# A helical minibinder against a Bacteroidales glycerophosphodiester phosphodiesterase

The target was a glycerophosphodiester phosphodiesterase from Bacteroidales, or possibly one domain of it, a member of an enzyme family that hydrolyses glycerophosphodiesters. The binder was a helical protein of 69 residues.

Target sequence: MGKHEDKLWLHRCNSMEKLREKIEDYPNVEIDVVYRDNGIFDVTHDADTTFKLPLDSFFNYMSKSDGHMWLDVKNLNGGNADEMLDDLDSLTSEYGIEKGQLIVESRDWRSLDAFTDEGYYTSMYVDFPKPSKLDEEEIDSCMDYLNMVARTGNVRALSFPGWWYDDVSENVDADIDLLTWKHRTTQLELVCLPEGREMLDDERLKVVLVKSKGDFHR

Starting binder sequence: LSPELRELADRVREIVDEESDEDRIIDRIDDLGEELRRRYGSITLKQFIDVAAAVVAEHRAANAARANR

Structure prediction before any mutation:
């Protein structure tokens, strides 16, 4: 019961208002960021939208606590990786954020290698179609791909939607951490139901993103 | 348990005794937690989850024992 709370991080904490409101209940949060041409990490889920909210505000607030931040970096690629890494290093140094307080997630697992080499905890965002849309041979190919990525050492973790957990936990046998989320799932649902408890007991699964009550509408 | 947490436990027990649908049980317990935490500022999220989970587990164990007799 008690150790499972350390795995439950707040999903989609994309405003300072939500951070301030929820920090006492959820000291570890996930934040969506888009790296902009001016070197700012813009806190937003979608690249075509801005709330003019720099990640700086989150780092400034979290420098006063030991809370962890999972950064879902939407637009990492080979063209911006070096600049982004330099800017992230500068930002962490400026606010006294330890690299161990961050998860750096991206779809571009090859570009994440530079972040891993710099000492960041990195995760590949697994961007497969739902298993229900794939046949068994396609699912096997997806698992083979994840095993290949895991064995490169380019990233420390794989992060994926909860509907992939059963297949990944059973078929990815490389030494790699697992991170996941479940849509519309609160902490209570995971802790109270046998399927959620089994998932939380998995030692490879380090984080599960959850919604707080009142954040869910779907 | 404090009086506030005893009230929580008692009301969670009522919910699990009345409802058979897990989704409705979870929704009602979540709503109760929000209500009681608003009313009693002293109930932390951790305390709410621990008490609710213990009551649900107790209820499941009791049902399993009856089914085996």
């Amino acid at each position: 019961m008690g150790k499972h709370e350390d795995k439950l991080w707040l999903h989609r904490c994309n405003s300072m208002e939500k951070l301030r409101e929820k920090i006492e209940d959820y000291p570890n949060v996930e934040i969506d960021v888009v790296y902009r041409d001016n070197g700012i990490f813009d806190v937003t889920h979608d690249a075509d939208t801005t709330f003019k909210l720099p990640l700086d505000s989150f780092f400034n607030y979290m420098s006063k606590s030991d809370g962890h931040m999972w950064l879902d970096v939407k637009n990492l690629n080979g063209g911006n990786a070096d600049e982004m890494l330099d800017d992230l290093d500068s930002l962490t140094s400026e606010y006294g954020i330890e690299k161990g307080q961050l998860i750096v997630e991206s779809r571009d697992w090859r570009s994440l290698d530079a972040f891993t080499d710099e000492g960041y905890y990195t995760s590949m965002y697994v961007d497969f179609p739902k298993p229900s849309k794939l046949d068994e041979e396609e699912i096997d190919s997806c698992m083979d791909y994840l095993n290949m990525v895991a064995r490169t050492g380019n990233v420390r973790a794989l992060s994926f939607p909860g509907w992939w957990y059963d297949d990944v936990s059973e078929n990815v046998d490389a030494d790699i951490d697992l991170l996941t989320w479940k849509h519309r799932t609160t902490q209570l649902e995971l802790v109270c139901l046998p399927e959620g408890r089994e998932m939380l007991d998995d030692e490879r699964l380090k984080v599960v993103l959850v919604k707080s009550k009142g954040d869910f509408h779907r | 348990l404090s009086p506030e947490l005893r009230e929580l436990a008692d009301r969670v027990r009522e919910i699990v005794d009345e409802e058979s649908d897990e989704d409705r049980i979870i929704d009602r317990i979540d709503d109760l937690g929000e209500e009681l935490r608003r009313r009693y500022g002293s109930i932390t999220l951790k305390q709410f989850i621990d008490v609710a989970a213990a009551v649900v587990a107790e209820h499941r164990a009791a049902n399993a024992a009856r089914a085996n007799r």

The site centred on a helical stretch of the target, from Gln187 to Cys192, flanked by Thr186 and Leu193. Around it lay the target's Glu5, Asp25, Tyr26 and Lys213. The binder met this surface with its second and third helices.

Every structure and outcome here was computed, and none was measured. Each design was made from the baseline, the best design up to that point, and was compared with it.

## The third helix and its surroundings

R37Y gave a predicted loss of affinity. In the starting design, Arg37 on the binder's second helix formed a salt bridge with the target's Asp25. With tyrosine there, the complex could not be modelled with confidence. A neutral aromatic ring cannot pair with a carboxylate as arginine does, so the missing charge was a likely cause. Arg37 was kept.

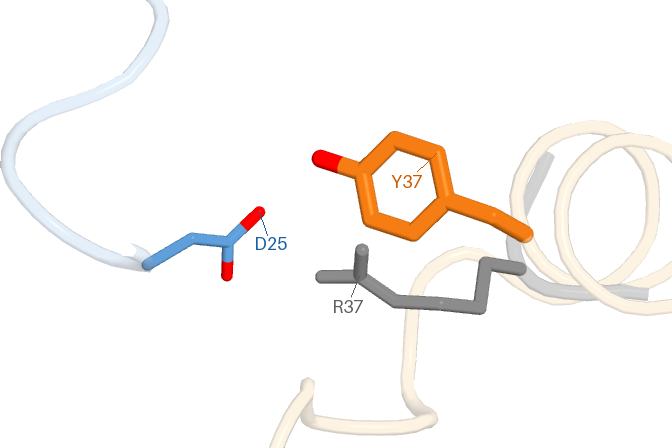
R37Y near the target's Asp25, with the variant laid onto the earlier design's pose, the old side chain in gray, the new one in orange and target residues in blue. Each close-up shows one of several predicted models, with close polar atoms joined by dashes; the text follows the consensus of the predictions, so the two can differ.

A predicted gain came from R60Q+R69Q. Arg60, on the binder's third helix, had hydrogen-bonded to the backbone of the target's Cys192 and rested against Leu193 and Pro194. Gln60 gave up that packing but kept the backbone bond and added one to the target's Arg197. A neutral amide may sit more comfortably beside that arginine than another positive charge. Position 69, at the binder's tip, had no lasting contact in either form, but the two substitutions were not tested separately. Both entered the baseline.

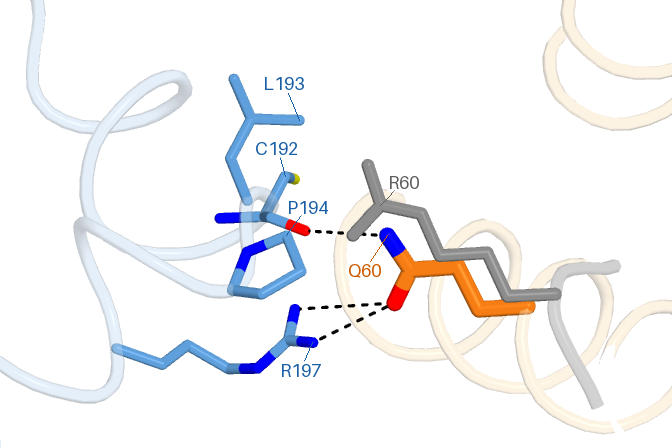
R60Q with the target's Cys192, Leu193, Pro194 and Arg197.

L45V was expected to reduce affinity sharply. Leu45, early in the binder's third helix, had lain against the target's Asp25 and Tyr26, and the valine design yielded no reliable binding arrangement. Valine is shorter and branches close to the backbone, so it probably reached this surface poorly and suited the helix less well. Leucine stayed.

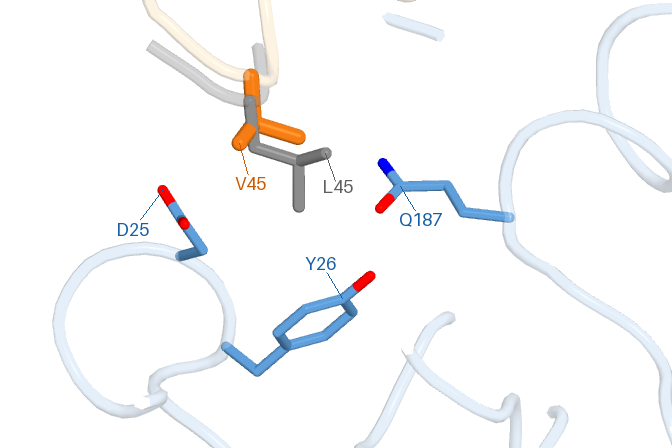
L45V with the target's Asp25, Tyr26 and Gln187.

With R66K, predicted affinity was essentially unchanged. Near the end of the binder's third helix, neither arginine nor lysine engaged the target consistently, and the exchange preserved the charge. The baseline retained Arg66.

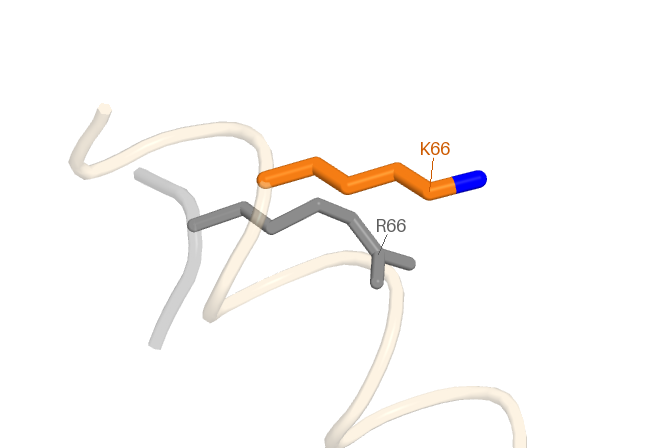
R66K, with no target residue close enough to be drawn.

## The face of the second helix

I26K+A53S brought a large predicted loss. The binder's Ile26 had packed against the target's Leu188 and Glu189, while Ala53 on the third helix only grazed Val191 and Cys192. Afterwards, the binder's placement was uncertain. Both substitutions put polar groups against a largely nonpolar patch, and burying a lysine charge would plausibly cost more, although the pairing left the blame unresolved. Neither was kept.

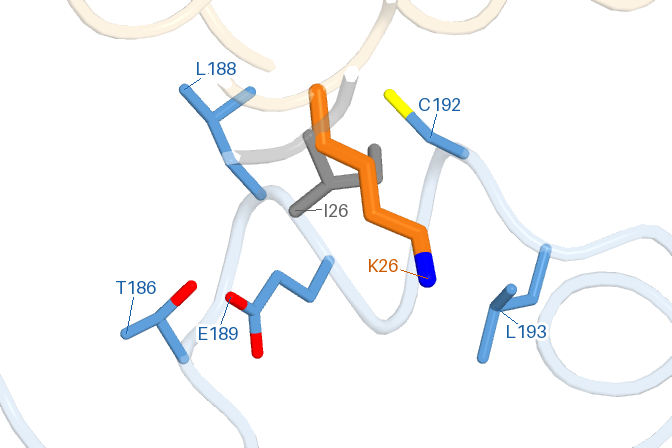
I26K with the target's Thr186, Leu188, Glu189, Cys192 and Leu193.

D23L produced a large predicted gain. Asp23, on the binder's second helix, had made no persistent contact, and leucine only brushed the target's Glu189 and Leu193. So light a touch hardly explained the size of the effect. Removing a negative charge near Glu189 may have relieved repulsion, and leucine also favors a helix more than aspartate does. Leu23 joined the baseline.

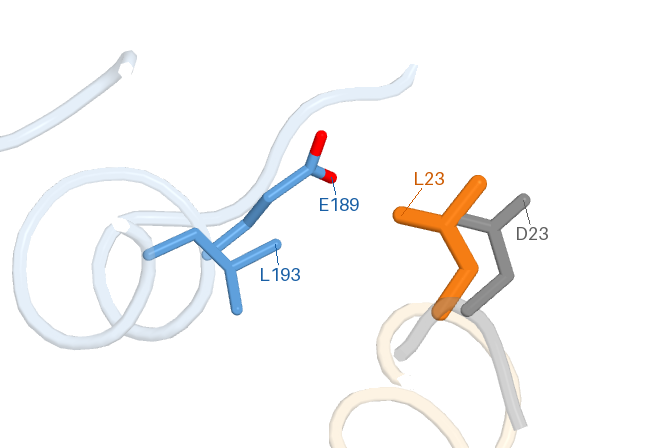
D23L with the target's Glu189 and Leu193.

E34V was also expected to enhance affinity. Further along the same helix, Glu34 had leaned on the target's Lys213 without forming a salt bridge, and valine maintained the packing. The hydrocarbon stem of a lysine can accept a nonpolar neighbour, which may explain why the acid was dispensable. Elsewhere, the binder's Leu23 settled against Glu189, while Gln60 lost its hydrogen bond to Arg197, suggesting that this bond was not essential. Val34 was carried forward.

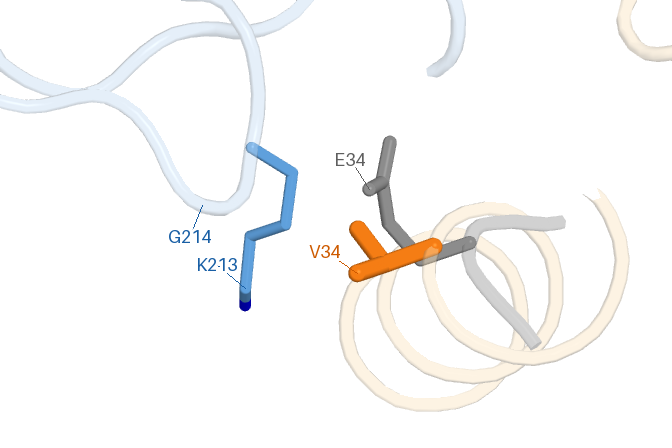
E34V with the target's Lys213 and Gly214.

## The first helix and the start of the third

R6Q made no appreciable difference to predicted affinity. Position 6 lay on the binder's first helix, and neither side chain held a contact with the target. Arg6 remained.

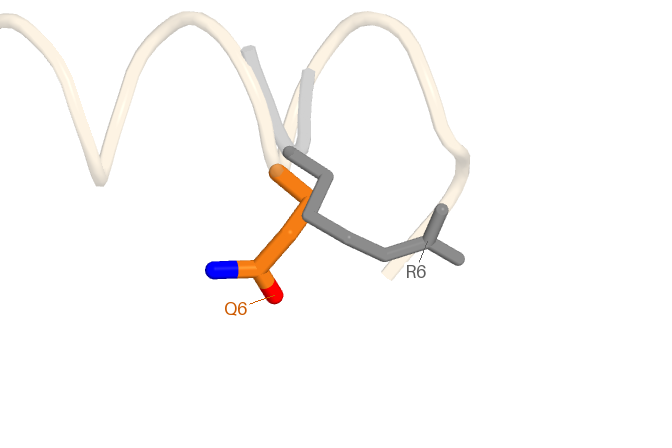
R6Q, with no target residue near enough to appear.

K46S likewise left predicted affinity about level. Lys46, on the binder's third helix, had formed a salt bridge with the target's Glu5, and serine replaced it with a hydrogen bond to the same residue. A polar partner apparently sufficed, perhaps because charge pairs at the edge of an interface compete with water and yield little net benefit. The baseline kept Lys46.

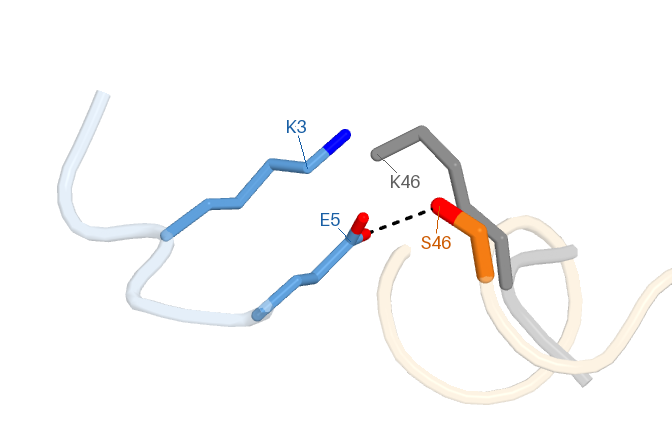
K46S with the target's Lys3 and Glu5.

For L45F, the outcome was a predicted loss. Phenylalanine preserved the binder's contacts with the target's Asp25 and Tyr26 and extended to Gln187, but the binder's Ile49 lost its packing against Val191. The larger ring may have shifted the helix slightly. Taken with the valine result, this suggested a space that matched leucine's size and shape, and Leu45 was again retained.

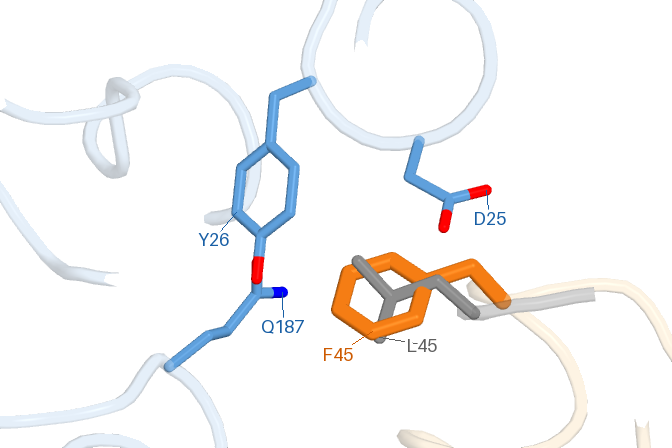
L45F with the target's Asp25, Tyr26 and Gln187.

## Around the target's Leu188 and Leu193

F48L+I49L was expected to reduce affinity greatly. On the binder's third helix, Phe48 had touched the target's Leu188 only lightly, and Leu48 no longer held that contact. Leu49 met Gln187, Leu188 and Val191, just as isoleucine had.

Changes appeared elsewhere, however. The binder's Asp27 lost its salt bridge to the target's Lys213, Asp30 lost its hydrogen bond and packing with Thr186, and Asp50 came close to the like-charged Glu5. New packing of the binder's Ala53 on Val191 and the return of the bond between Gln60 and Arg197 did not compensate. Reshaping these hydrophobic side chains may have altered how both helices sat on the target, though neither substitution could be singled out. Both were discarded.

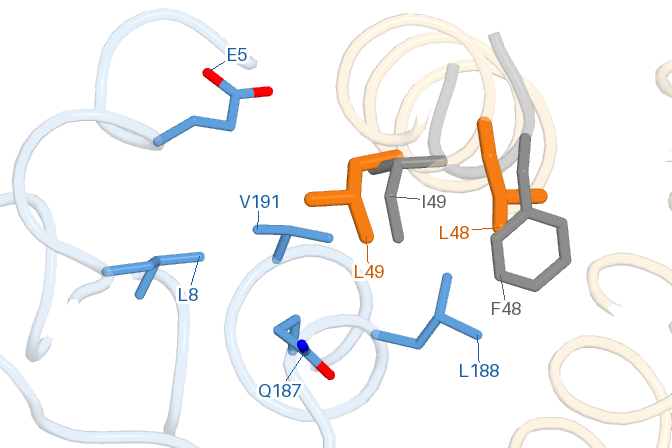
F48L+I49L with the target's Glu5, Leu8, Gln187, Leu188 and Val191.

Neither a gain nor a loss was predicted for L23Y. The binder's Leu23 had packed on the target's Glu189, and tyrosine covered Leu193 as well. Since the added surface brought no clear benefit, the earlier gain here may have owed more to removing aspartate than to a particular shape. Leu23 stayed.

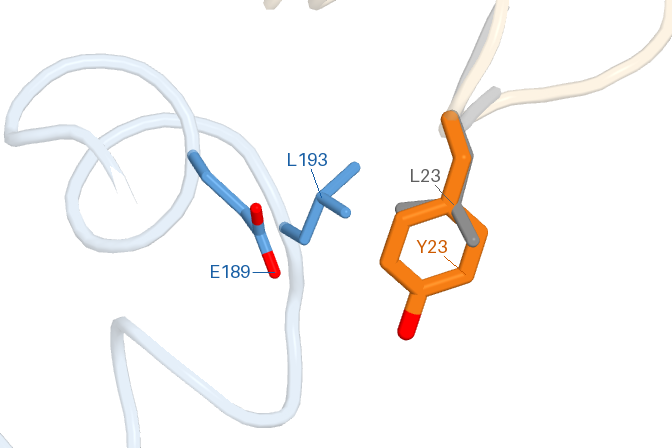
L23Y with the target's Glu189 and Leu193.

A large predicted loss followed I26P. In this baseline, the binder's Ile26 nestled among the target's Leu188, Glu189, Cys192 and Leu193, whereas the proline design had no dependable docked structure. Proline lacks the backbone amide hydrogen that a helix needs, so it probably distorted the second helix as well as removing a central hydrophobic side chain. Isoleucine was retained.

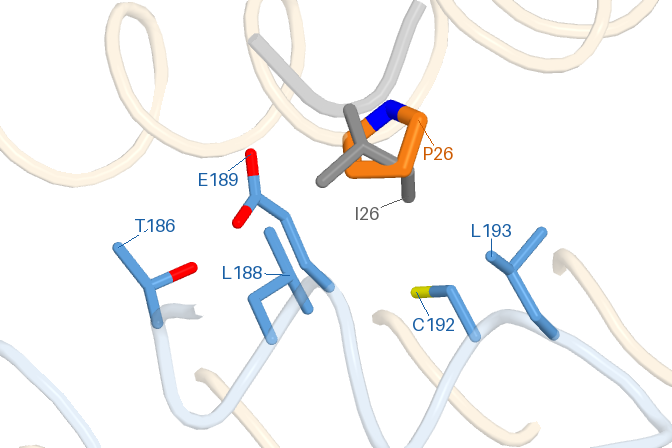
I26P with the target's Thr186, Leu188, Glu189, Cys192 and Leu193.

## Behind the binding face and along its rim

V12A gave a predicted gain. Neither valine nor alanine at this position in the binder's first helix made a sustained contact with the target. Nevertheless, the binder's Phe48 and Ala52 now packed against the target's Leu188, while Ile49 slipped away from Val191. The effect was presumably indirect: alanine is a good helix former, and its smaller size may have let the helices settle differently. Ala12 entered the baseline.

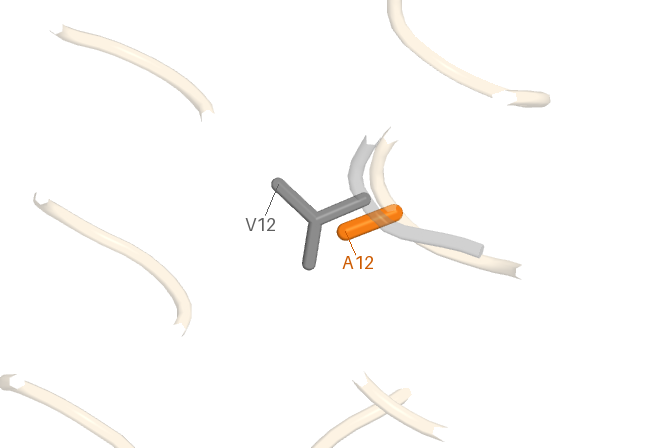
V12A, with no target residue within drawing range.

R37E+Q60G was expected to reduce affinity markedly. The binder's Arg37 had paired with the target's Asp25. Glu37 instead lay against Phe216 and His217 and hydrogen-bonded to the backbone of His217, while Gly60 lost the bond that glutamine had made to the backbone of Cys192. The binder's Val34, Gly41 and Ile43 picked up contacts with the target's Gly214, His217 and Phe216, respectively, and Asp27 parted from Lys213.

This pattern suggested a shifted binder, whose new contacts did not replace the old ones in value. Repulsion between Glu37 and Asp25 would fit the earlier loss with tyrosine, but glycine also removed a side chain and may have loosened the third helix. Neither substitution was kept.

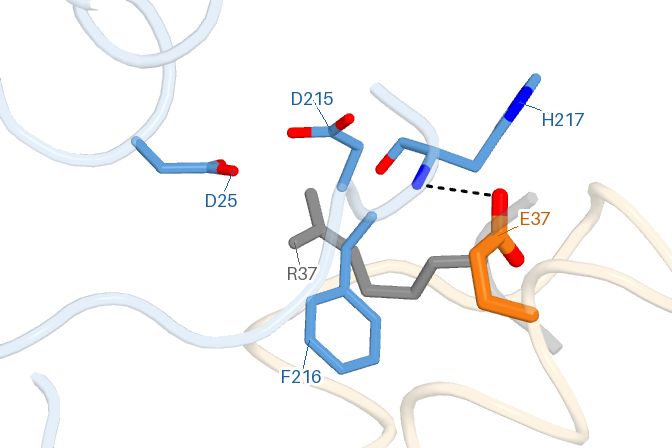
R37E with the target's Asp25, Asp215, Phe216 and His217.

## The interface as a whole

The best design carried V12A+D23L+E34V+R60Q+R69Q. It showed a large predicted gain over the starting binder, and its interface was modelled with confidence.

Its sequence: LSPELRELADRAREIVDEESDELRIIDRIDDLGVELRRRYGSITLKQFIDVAAAVVAEHQAANAARANQ

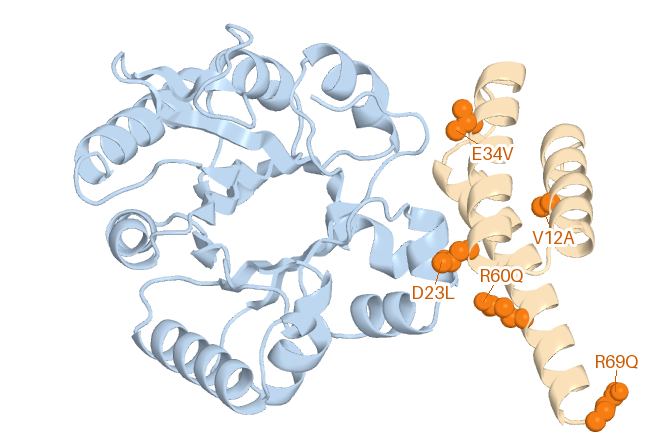
The whole final complex, with the target in pale blue, the binder in pale orange and the side chains that differ from the start as orange spheres.

The predictions favored a hydrophobic cluster around the target's Leu188, supplied by the binder's Ile26, Ile29, Phe48, Ile49 and Ala52, with leucine at position 45 against Asp25 and Tyr26. Around that cluster, they favored the binder's Arg37 opposite Asp25, and Gln60 bonded to the backbone of Cys192, although glutamine's gain came only in a pair. The binder's Asp27, Asp30 and Asp31 gathered at the target's Lys213, with Asp30 also bonding to Thr186, but these were never substituted directly.

At the binder's margins, the predictions preferred leucine or tyrosine to aspartate at position 23, valine to glutamate at 34, and alanine to valine at 12. Positions 6, 46 and 66 tolerated the polar exchanges tried. They argued against proline at 26, a smaller or bulkier residue at 45, and removing the positive charge at 37. On the weaker evidence of paired substitutions, they also discouraged polar residues at 26 and 53, leucines at 48 and 49, and glycine at 60.